Side-chain changes in a minibinder for glutathione S-transferase F14

The target is the GST C-terminal domain of glutathione S-transferase F14 from Arabidopsis thaliana.

Target sequence: DPKKRAIMSMWMEVDSNQFLPIASTLIKELIINPYQGLATDDTAVQENKEKLSEVLNIYETRLGESPYLAGESFSLADLHHLAPIDYLLNTDEEELKNLIYSRPNVAAWVEKMKMRPAWLKTVVMKNHIVDLMKQRRLPI

Starting binder sequence: STYEELEKALKDGASPKKILALVKKIVKEAEALDLDKALESPDSPEGIKVVLAAQRAFIARFFEDY

Here is the predicted structure of the unmutated complex.
């Protein structure tokens, strides 16, 4: 289906050029650097929270028009957001939770994705791996 | 399946290197899947491999040896 594939590709490009760099910086500064004993760059965190807000406005509009980013069904475009969002929600940053959940269409989309059985099984395995790696101070 | 091997290795407390090797194997298996079909059902075994692969691709961005 060329039309569905084109829309999916466009939203995967939005992910890779807009959402993913912002989320990655936030996750690096708030989770990865502290885990490795490195300092958090508070300026980068604040700047990227502002950028995240702008990007999520774009998603809020799209998800008001479509149940998933690329249309009526879950696709790779949605899947690529799951891991970054899961990490963002685990930062203990109330502001990050509010950025995501104050937008009702984004919130509904995130909750649908989080409740997918395949994701839930993967999260259980990830959490078990993280527990083992923390005890041995190895990459998660 | 490799997914079941990973579950057992985690339960048995296998070494971190064995755990990561099983994860890398699952990622490689996911590369051979029809991704549209694997994601069609929210709970298929193929979907689990694809989801795990996506999770690993994200976290690998933060580590040089991935």
């Amino acid at each position: 289906d060329p039309k569905k594939r084109a829309i999916m590709s466009m939203w995967m490009e939005v992910d890779s050029n807009q959402f993913l760099p912002i989320a990655s910086t936030l996750i690096k500064e708030l989770i990865i650097n502290p885990y490795q004993g490195l300092a958090t760059d508070d300026t980068a965190v604040q700047e990227n929270k502002e950028k995240l807000s702008e990007v999520l406005n774009i998603y809020e509009t799209r998800l008001g028009e479509s149940p998933y980013l690329a249309g009526e069904s879950f696709s790779l475009a949605d899947l690529h957001h799951l891991a970054p969002i899961d990490y963002l929600l685990n930062t203990d940053e109330e502001e990050l939770k509010n950025l995501i959940y104050s937008r009702p269409n984004v919130a509904a989309w995130v909750e649908k994705m989080k409740m997918r059985p395949a994701w839930l099984k993967t999260v259980v395995m990830k959490n078990h791996i993280v527990d083992l790696m923390k005890q041995r101070r190895l990459p998660i | 399946s490799t997914y079941e091997e990973l579950e057992k290795a985690l339960k048995d407390g296998a070494s971190p290197k064995k755990i990561l090797a099983l994860v890398k194997k699952i990622v490689k298996e996911a590369e051979a899947l029809d991704l549209d079909k694997a994601l069609e059902s929210p709970d298929s075994p193929e979907g689990i491999k694809v989801v795990l692969a996506a999770q690993r691709a994200f976290i690998a961005r933060f580590f040089e040896d991935y």

All structures here are computed models and all binding outcomes are predictions drawn from them, not measurements.

If the starting binder, our first incumbent, receives Leu6Ile and Leu52Lys, does binding suffer?

Result: Yes, predicted binding suffers badly. In the incumbent, Leu6 of helix 1 only grazes target Met125, while Leu52 of helix 4 rests against target Thr122. The new design cannot be placed reliably on the target. Burying a charged lysine may be the cost, though the two changes cannot be separated.

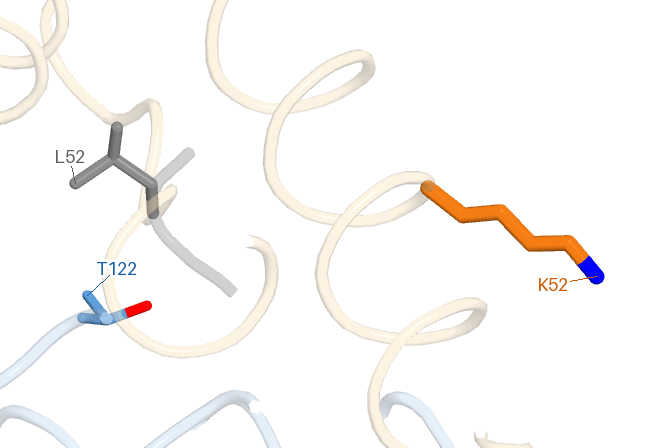
Leu52Lys near target Thr122, overlaid on the incumbent's pose, with the old side chain gray, the new one orange and the target's residues blue. These views use one predicted model apiece and draw its polar contacts as dashes; the discussion ignores those that don't recur across predictions.

Frankly, are Leu6Lys and Arg61Val bad news for binding?

Result: Yes, predicted binding falls sharply, and the incumbent stays. Its Arg61, on helix 4, lies against target Leu20 and hydrogen-bonds to target Ser24. Valine lacks that reach and polarity, and lysine at position 6 brings a charge near target Met125. Either could explain why no dependable complex emerges.

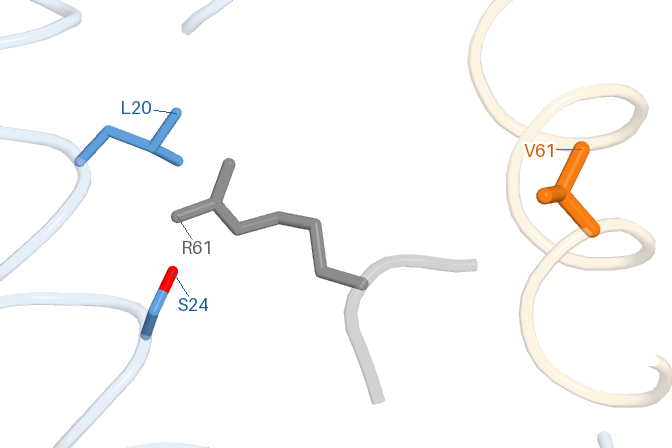
Arg61Val overlaid on the incumbent's pose, with target Leu20 and Ser24.

Where does the Ala54Ser design stand relative to the incumbent?

Result: About level in predicted binding, so the change is not kept. Alanine and serine at this helix 4 position both sit against target Leu79, and binder Gln55 gains a hydrogen bond to target Thr122. The site appears to tolerate a hydroxyl on a small side chain.

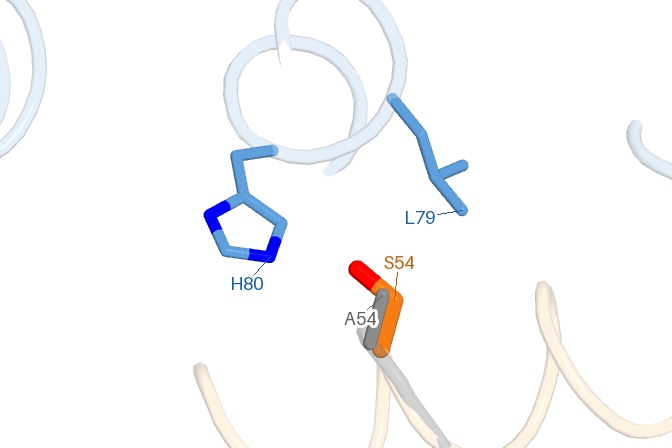
Ala54Ser beside target Leu79 and His80.

Is binding lower or higher after Tyr3Thr and Ile48His?

Result: Much lower, by prediction, and both changes are dropped. Tyr3 of binder helix 1 normally meets target Met125, and Ile48 of helix 4 meets target Ala118 and Lys121. Threonine is shorter than tyrosine and histidine more polar than isoleucine, so either patch may lose nonpolar packing. There is no trustworthy pose to show which.

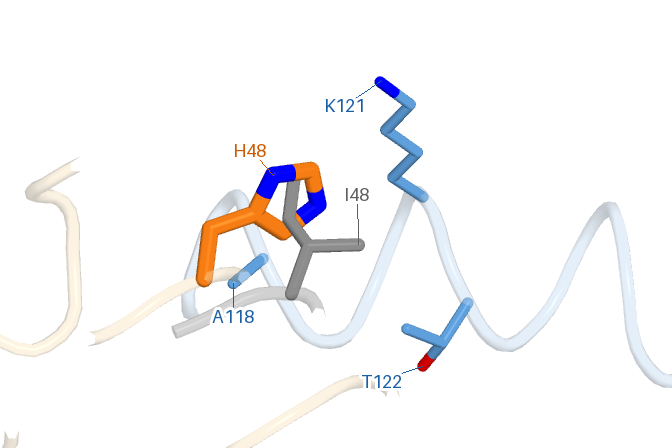
Ile48His among target Ala118, Lys121 and Thr122.

Is it true that Asp43Ile and Phe63Arg leave binding unaffected?

Result: No, predicted binding drops, and the incumbent holds. Its loop residue Asp43 touches target Pro117, and Phe63 of helix 4 touches target Pro139. Neither replacement keeps a lasting contact. The binder shifts, bringing its Tyr3 and Leu6 onto target Ile129 while its Ile19 loses that partner. Arginine may be a poor substitute for an aromatic ring against proline, but either change could be responsible.

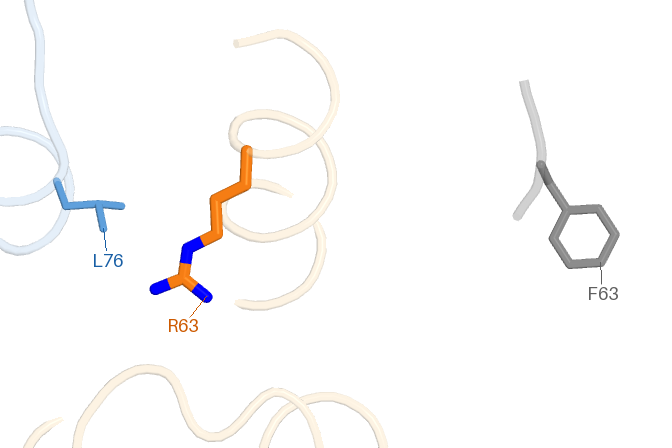
Phe63Arg with target Leu76, the incumbent overlaid on the new pose.

If Arg61Lys is made, does binding suffer?

Result: No, it is predicted to hold roughly steady, and arginine stays. Lysine only brushes target Ser24, giving up the hydrogen bond there and the packing against target Leu20. Elsewhere, binder Gln55 bonds to target Thr122 while binder Phe63 leaves target Pro139. The arginine's hydrogen bond thus seems dispensable, at least when a long, positive side chain remains.

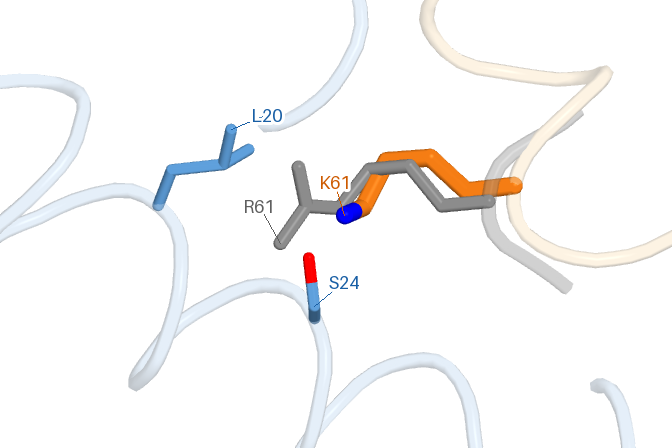
Arg61Lys beside target Leu20 and Ser24.

Plainly put, are Pro16Asp and Asp43Ser bad news for binding?

Result: Yes, modelled binding suffers greatly, and neither is kept. Pro16 of binder helix 2 nestles against target Arg136 and Leu138, and binder Asp43 meets target Pro117. The altered binder finds no convincing placement. Aspartate could pair with arginine in principle, but may suit the leucine poorly, and serine may alter the binder's loop.

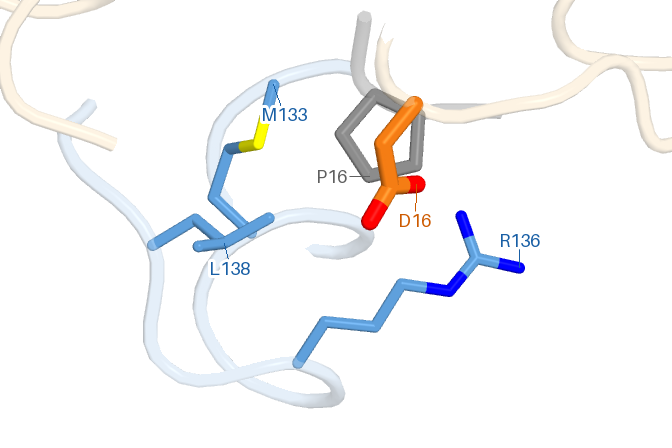
Pro16Asp overlaid on the incumbent's pose, with target Met133, Arg136 and Leu138.

Where does a design with Val50Leu and Phe58Val stand against the incumbent?

Result: Far behind in predicted binding. Both positions lie on helix 4. Val50 merely skims target Leu76 and Leu79, whereas Phe58 fills a hydrophobic pocket of target Leu20, Ile27, Ala83, Pro84 and Tyr87. No reliable pose survives. Valine probably leaves that pocket underfilled, although added bulk at position 50 may also matter.

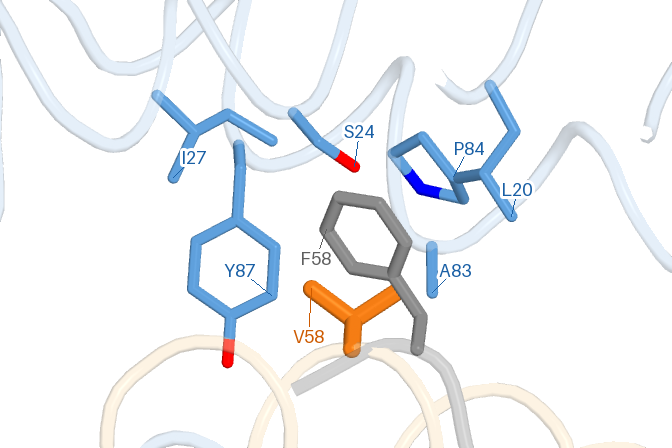
Phe58Val among target Leu20, Ser24, Ile27, Ala83, Pro84 and Tyr87.

Is binding lower or higher after Asp43Trp alone?

Result: Far lower in the prediction, so aspartate stays. The binder's loop contact with target Pro117 gives way to an uncertain placement, and here a single change is responsible. Since the designs with isoleucine and serine also fall behind, size may not be the whole story: aspartate itself may help shape the loop.

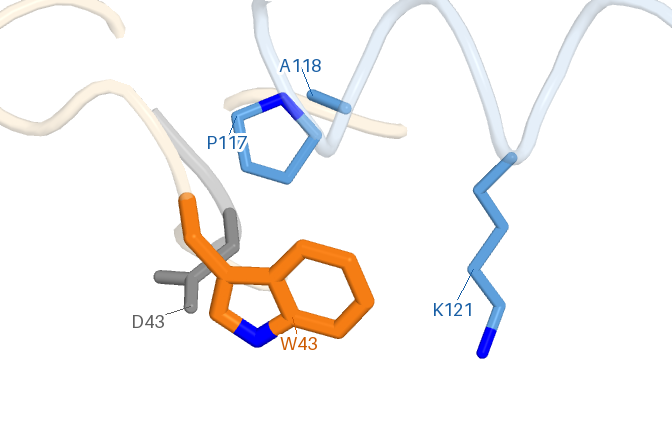
Asp43Trp near target Pro117, Ala118 and Lys121.

Is it true that Pro42Phe leaves binding unaffected?

Result: No, binding is expected to drop, and proline stays. In the incumbent, the backbone of this loop residue hydrogen-bonds to the backbone of target Ala118. With phenylalanine, the complex is poorly defined. Proline restricts backbone motion, so it plausibly holds the loop ready for that bond.

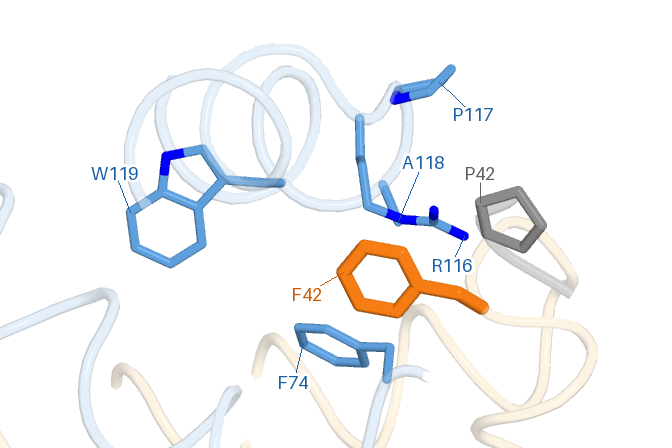
Pro42Phe with target Phe74, Arg116, Pro117, Ala118 and Trp119.

If Val50Trp and Gln55Leu are made, does binding suffer?

Result: Yes, predicted binding suffers severely, and the incumbent remains. On its helix 4, Val50 lightly touches target Leu76 and Leu79, and Gln55 leans on target Lys126. Tryptophan may crowd the interface, while leucine removes an amide that bonds to target Thr122 in some other designs. Without a credible pose, both ideas stay tentative.

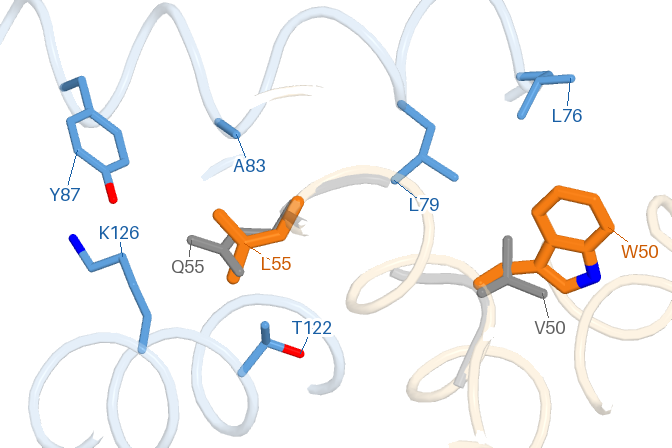
Gln55Leu and Val50Trp with target Leu76, Leu79, Ala83, Tyr87, Thr122 and Lys126.

Honestly, are Ala54Leu and Phe63Gln bad news for binding?

Result: Yes, computed binding is much weaker, and the pair is discarded. These helix 4 residues ordinarily meet target Leu79 and Pro139, respectively, but the new design has no settled position. Leucine may be too large where alanine and serine fit, and glutamine offers the proline no aromatic face.

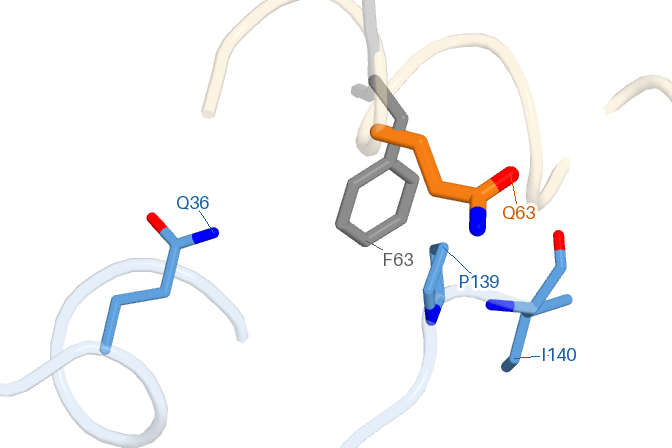
Phe63Gln near target Gln36, Pro139 and Ile140.

Where does the Leu35Gln design stand relative to the incumbent?

Result: Ahead in predicted binding, and it becomes the incumbent. Glutamine on helix 3 keeps leucine's contact with target Leu76. Binder Asp36 now reaches target Met8, and binder Gln55 hydrogen-bonds to target Thr122. That bond also appears in designs that merely draw level, so the contacts do not fully explain the gain. An amide may suit a partly exposed site.

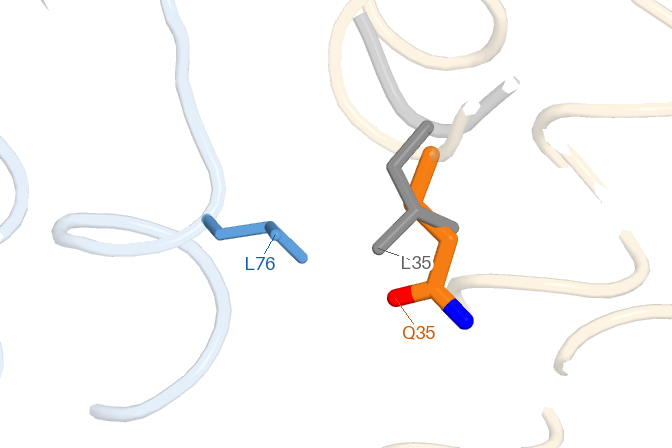
Leu35Gln beside target Leu76.

Is binding lower or higher after adding Val23Met and Gly47Ser?

Result: Higher, by prediction, and both changes join Gln35 in the incumbent. On helix 2, valine hardly reaches target Ile129, whereas the longer methionine packs against it. On helix 4, serine makes a glancing contact with target Ala118 where glycine has no steady one. Binder Glu7 also gains a salt bridge to target Lys121. Fuller packing and a steadier helix may each contribute.

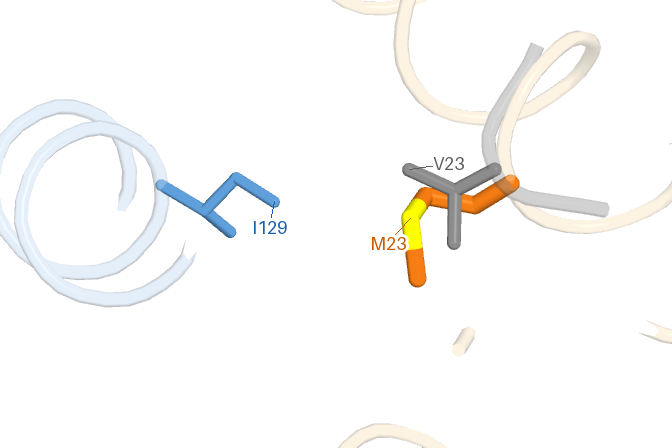
Val23Met beside target Ile129.

Is it true that Leu10Ile and Tyr66Phe leave binding unaffected?

Result: No, predicted binding rises, and both changes are carried forward. The binder shifts, and position 10 of helix 1 trades target Met125 and His128 for Ile129 and Met133. The binder's last residue, now lacking its hydroxyl, leaves Ile129 and Met133 for target Ile32, Gln36, Leu138 and Pro139, a largely nonpolar patch that should suit phenylalanine. Binder Tyr3 gains hydrogen bonds to the target backbone at Met125 and Lys126, and binder Glu7 swaps its salt bridge for a hydrogen bond to target His128. Neither change can be credited alone.

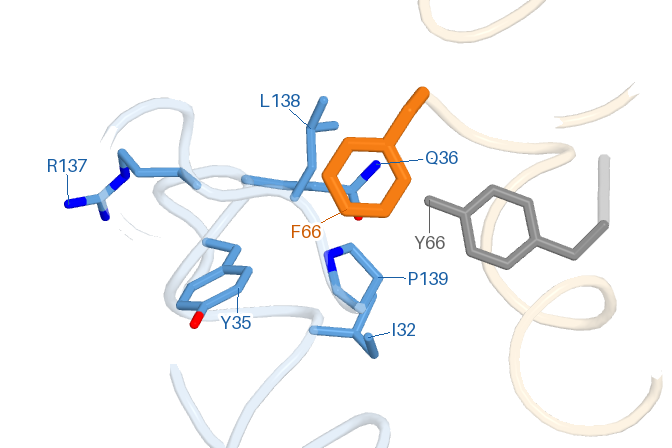
Tyr66Phe with target Ile32, Tyr35, Gln36, Arg137, Leu138 and Pro139, the previous binder overlaid on the new pose.

If Phe63Arg and Phe66Tyr are made, does binding suffer?

Result: Yes, predicted binding falls steeply, so both phenylalanines stay. Arginine keeps contact with target Pro139 and hydrogen-bonds to its backbone, but loses target Met133 and Leu138. Tyrosine retains only target Gln36, and the hydrogen bonds from binder Tyr3 and Glu7 disappear. The new polar contact apparently cannot repay these losses.

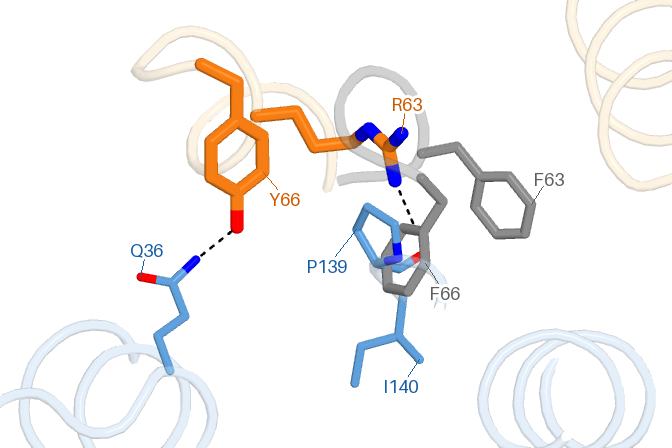
Phe66Tyr and Phe63Arg with target Gln36, Pro139 and Ile140, the incumbent overlaid on the new pose.

In plain terms, are Lys11Ile and Ser15Thr bad news for binding?

Result: No, the prediction is about neutral, and the incumbent is unchanged. Lys11 of helix 1 lies along target Leu132, while isoleucine only grazes that residue and target Ile129. At loop position 15, serine and threonine both just brush target Arg136. These peripheral contacts seem to carry little weight.

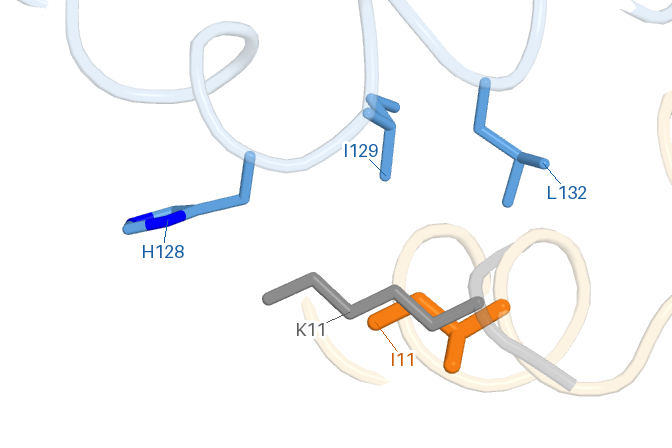
Lys11Ile near target His128, Ile129 and Leu132.

Where does the Phe62Val design stand against the incumbent?

Result: Far behind in predicted binding, and it is set aside. Phe62 of helix 4 spans target Ser24, Ile27, Lys28 and Ile32, but valine reaches only Ile32. Binder Phe66 picks up target Lys28, while binder Gln55 loses its bond to target Thr122. This isolated change suggests that the site needs the ring's size as well as its hydrophobicity.

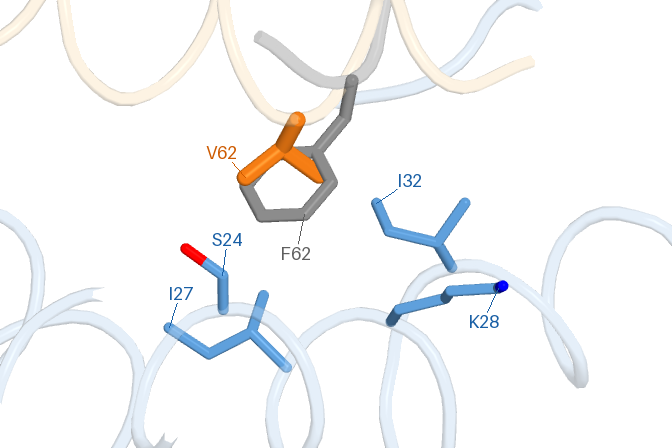
Phe62Val among target Ser24, Ile27, Lys28 and Ile32.

The best design overall carries Leu10Ile, Val23Met, Leu35Gln, Gly47Ser and Tyr66Phe. It is predicted to bind far better than the start, with a confidently modelled interface.

Final binder sequence: STYEELEKAIKDGASPKKILALMKKIVKEAEALDQDKALESPDSPESIKVVLAAQRAFIARFFEDF

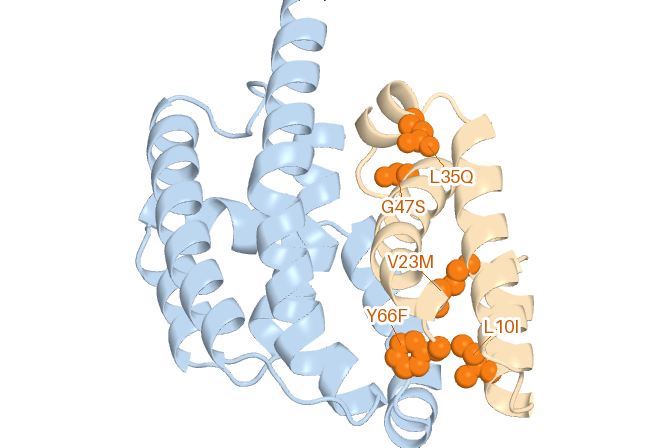
The whole final complex, with the target pale blue, the binder pale orange and side chains that differ from the start as orange spheres.

The predictions favor a binder whose helix 4 presents large aromatic side chains: Phe58 in the target pocket around Ala83 and Tyr87, Phe62 against target Ile27 and Ile32, and Phe63, helped by the terminal Phe66, against target Leu138 and Pro139. The evidence is cleanest for Phe62, since the others change only in pairs. Along the same helix, they favor nonpolar Ile48 and Leu52 around the untested Val51, a small residue at 54, and Gln55 within bonding reach of target Thr122.

They also favor keeping the binder's Pro42 and Asp43 beside target Pro117 and Ala118, glutamine at 35 against target Leu76 and, on paired evidence, Ile10, Met23 and Ser47. Binder position 61 accepts arginine or lysine, and positions 11 and 15 show some freedom. The changes to avoid, by these predictions, are those that shrink the aromatic anchors, put charged or polar groups in their place or at positions 48 and 52, add bulk at 50 or 54, or disturb the loop at 42 and 43.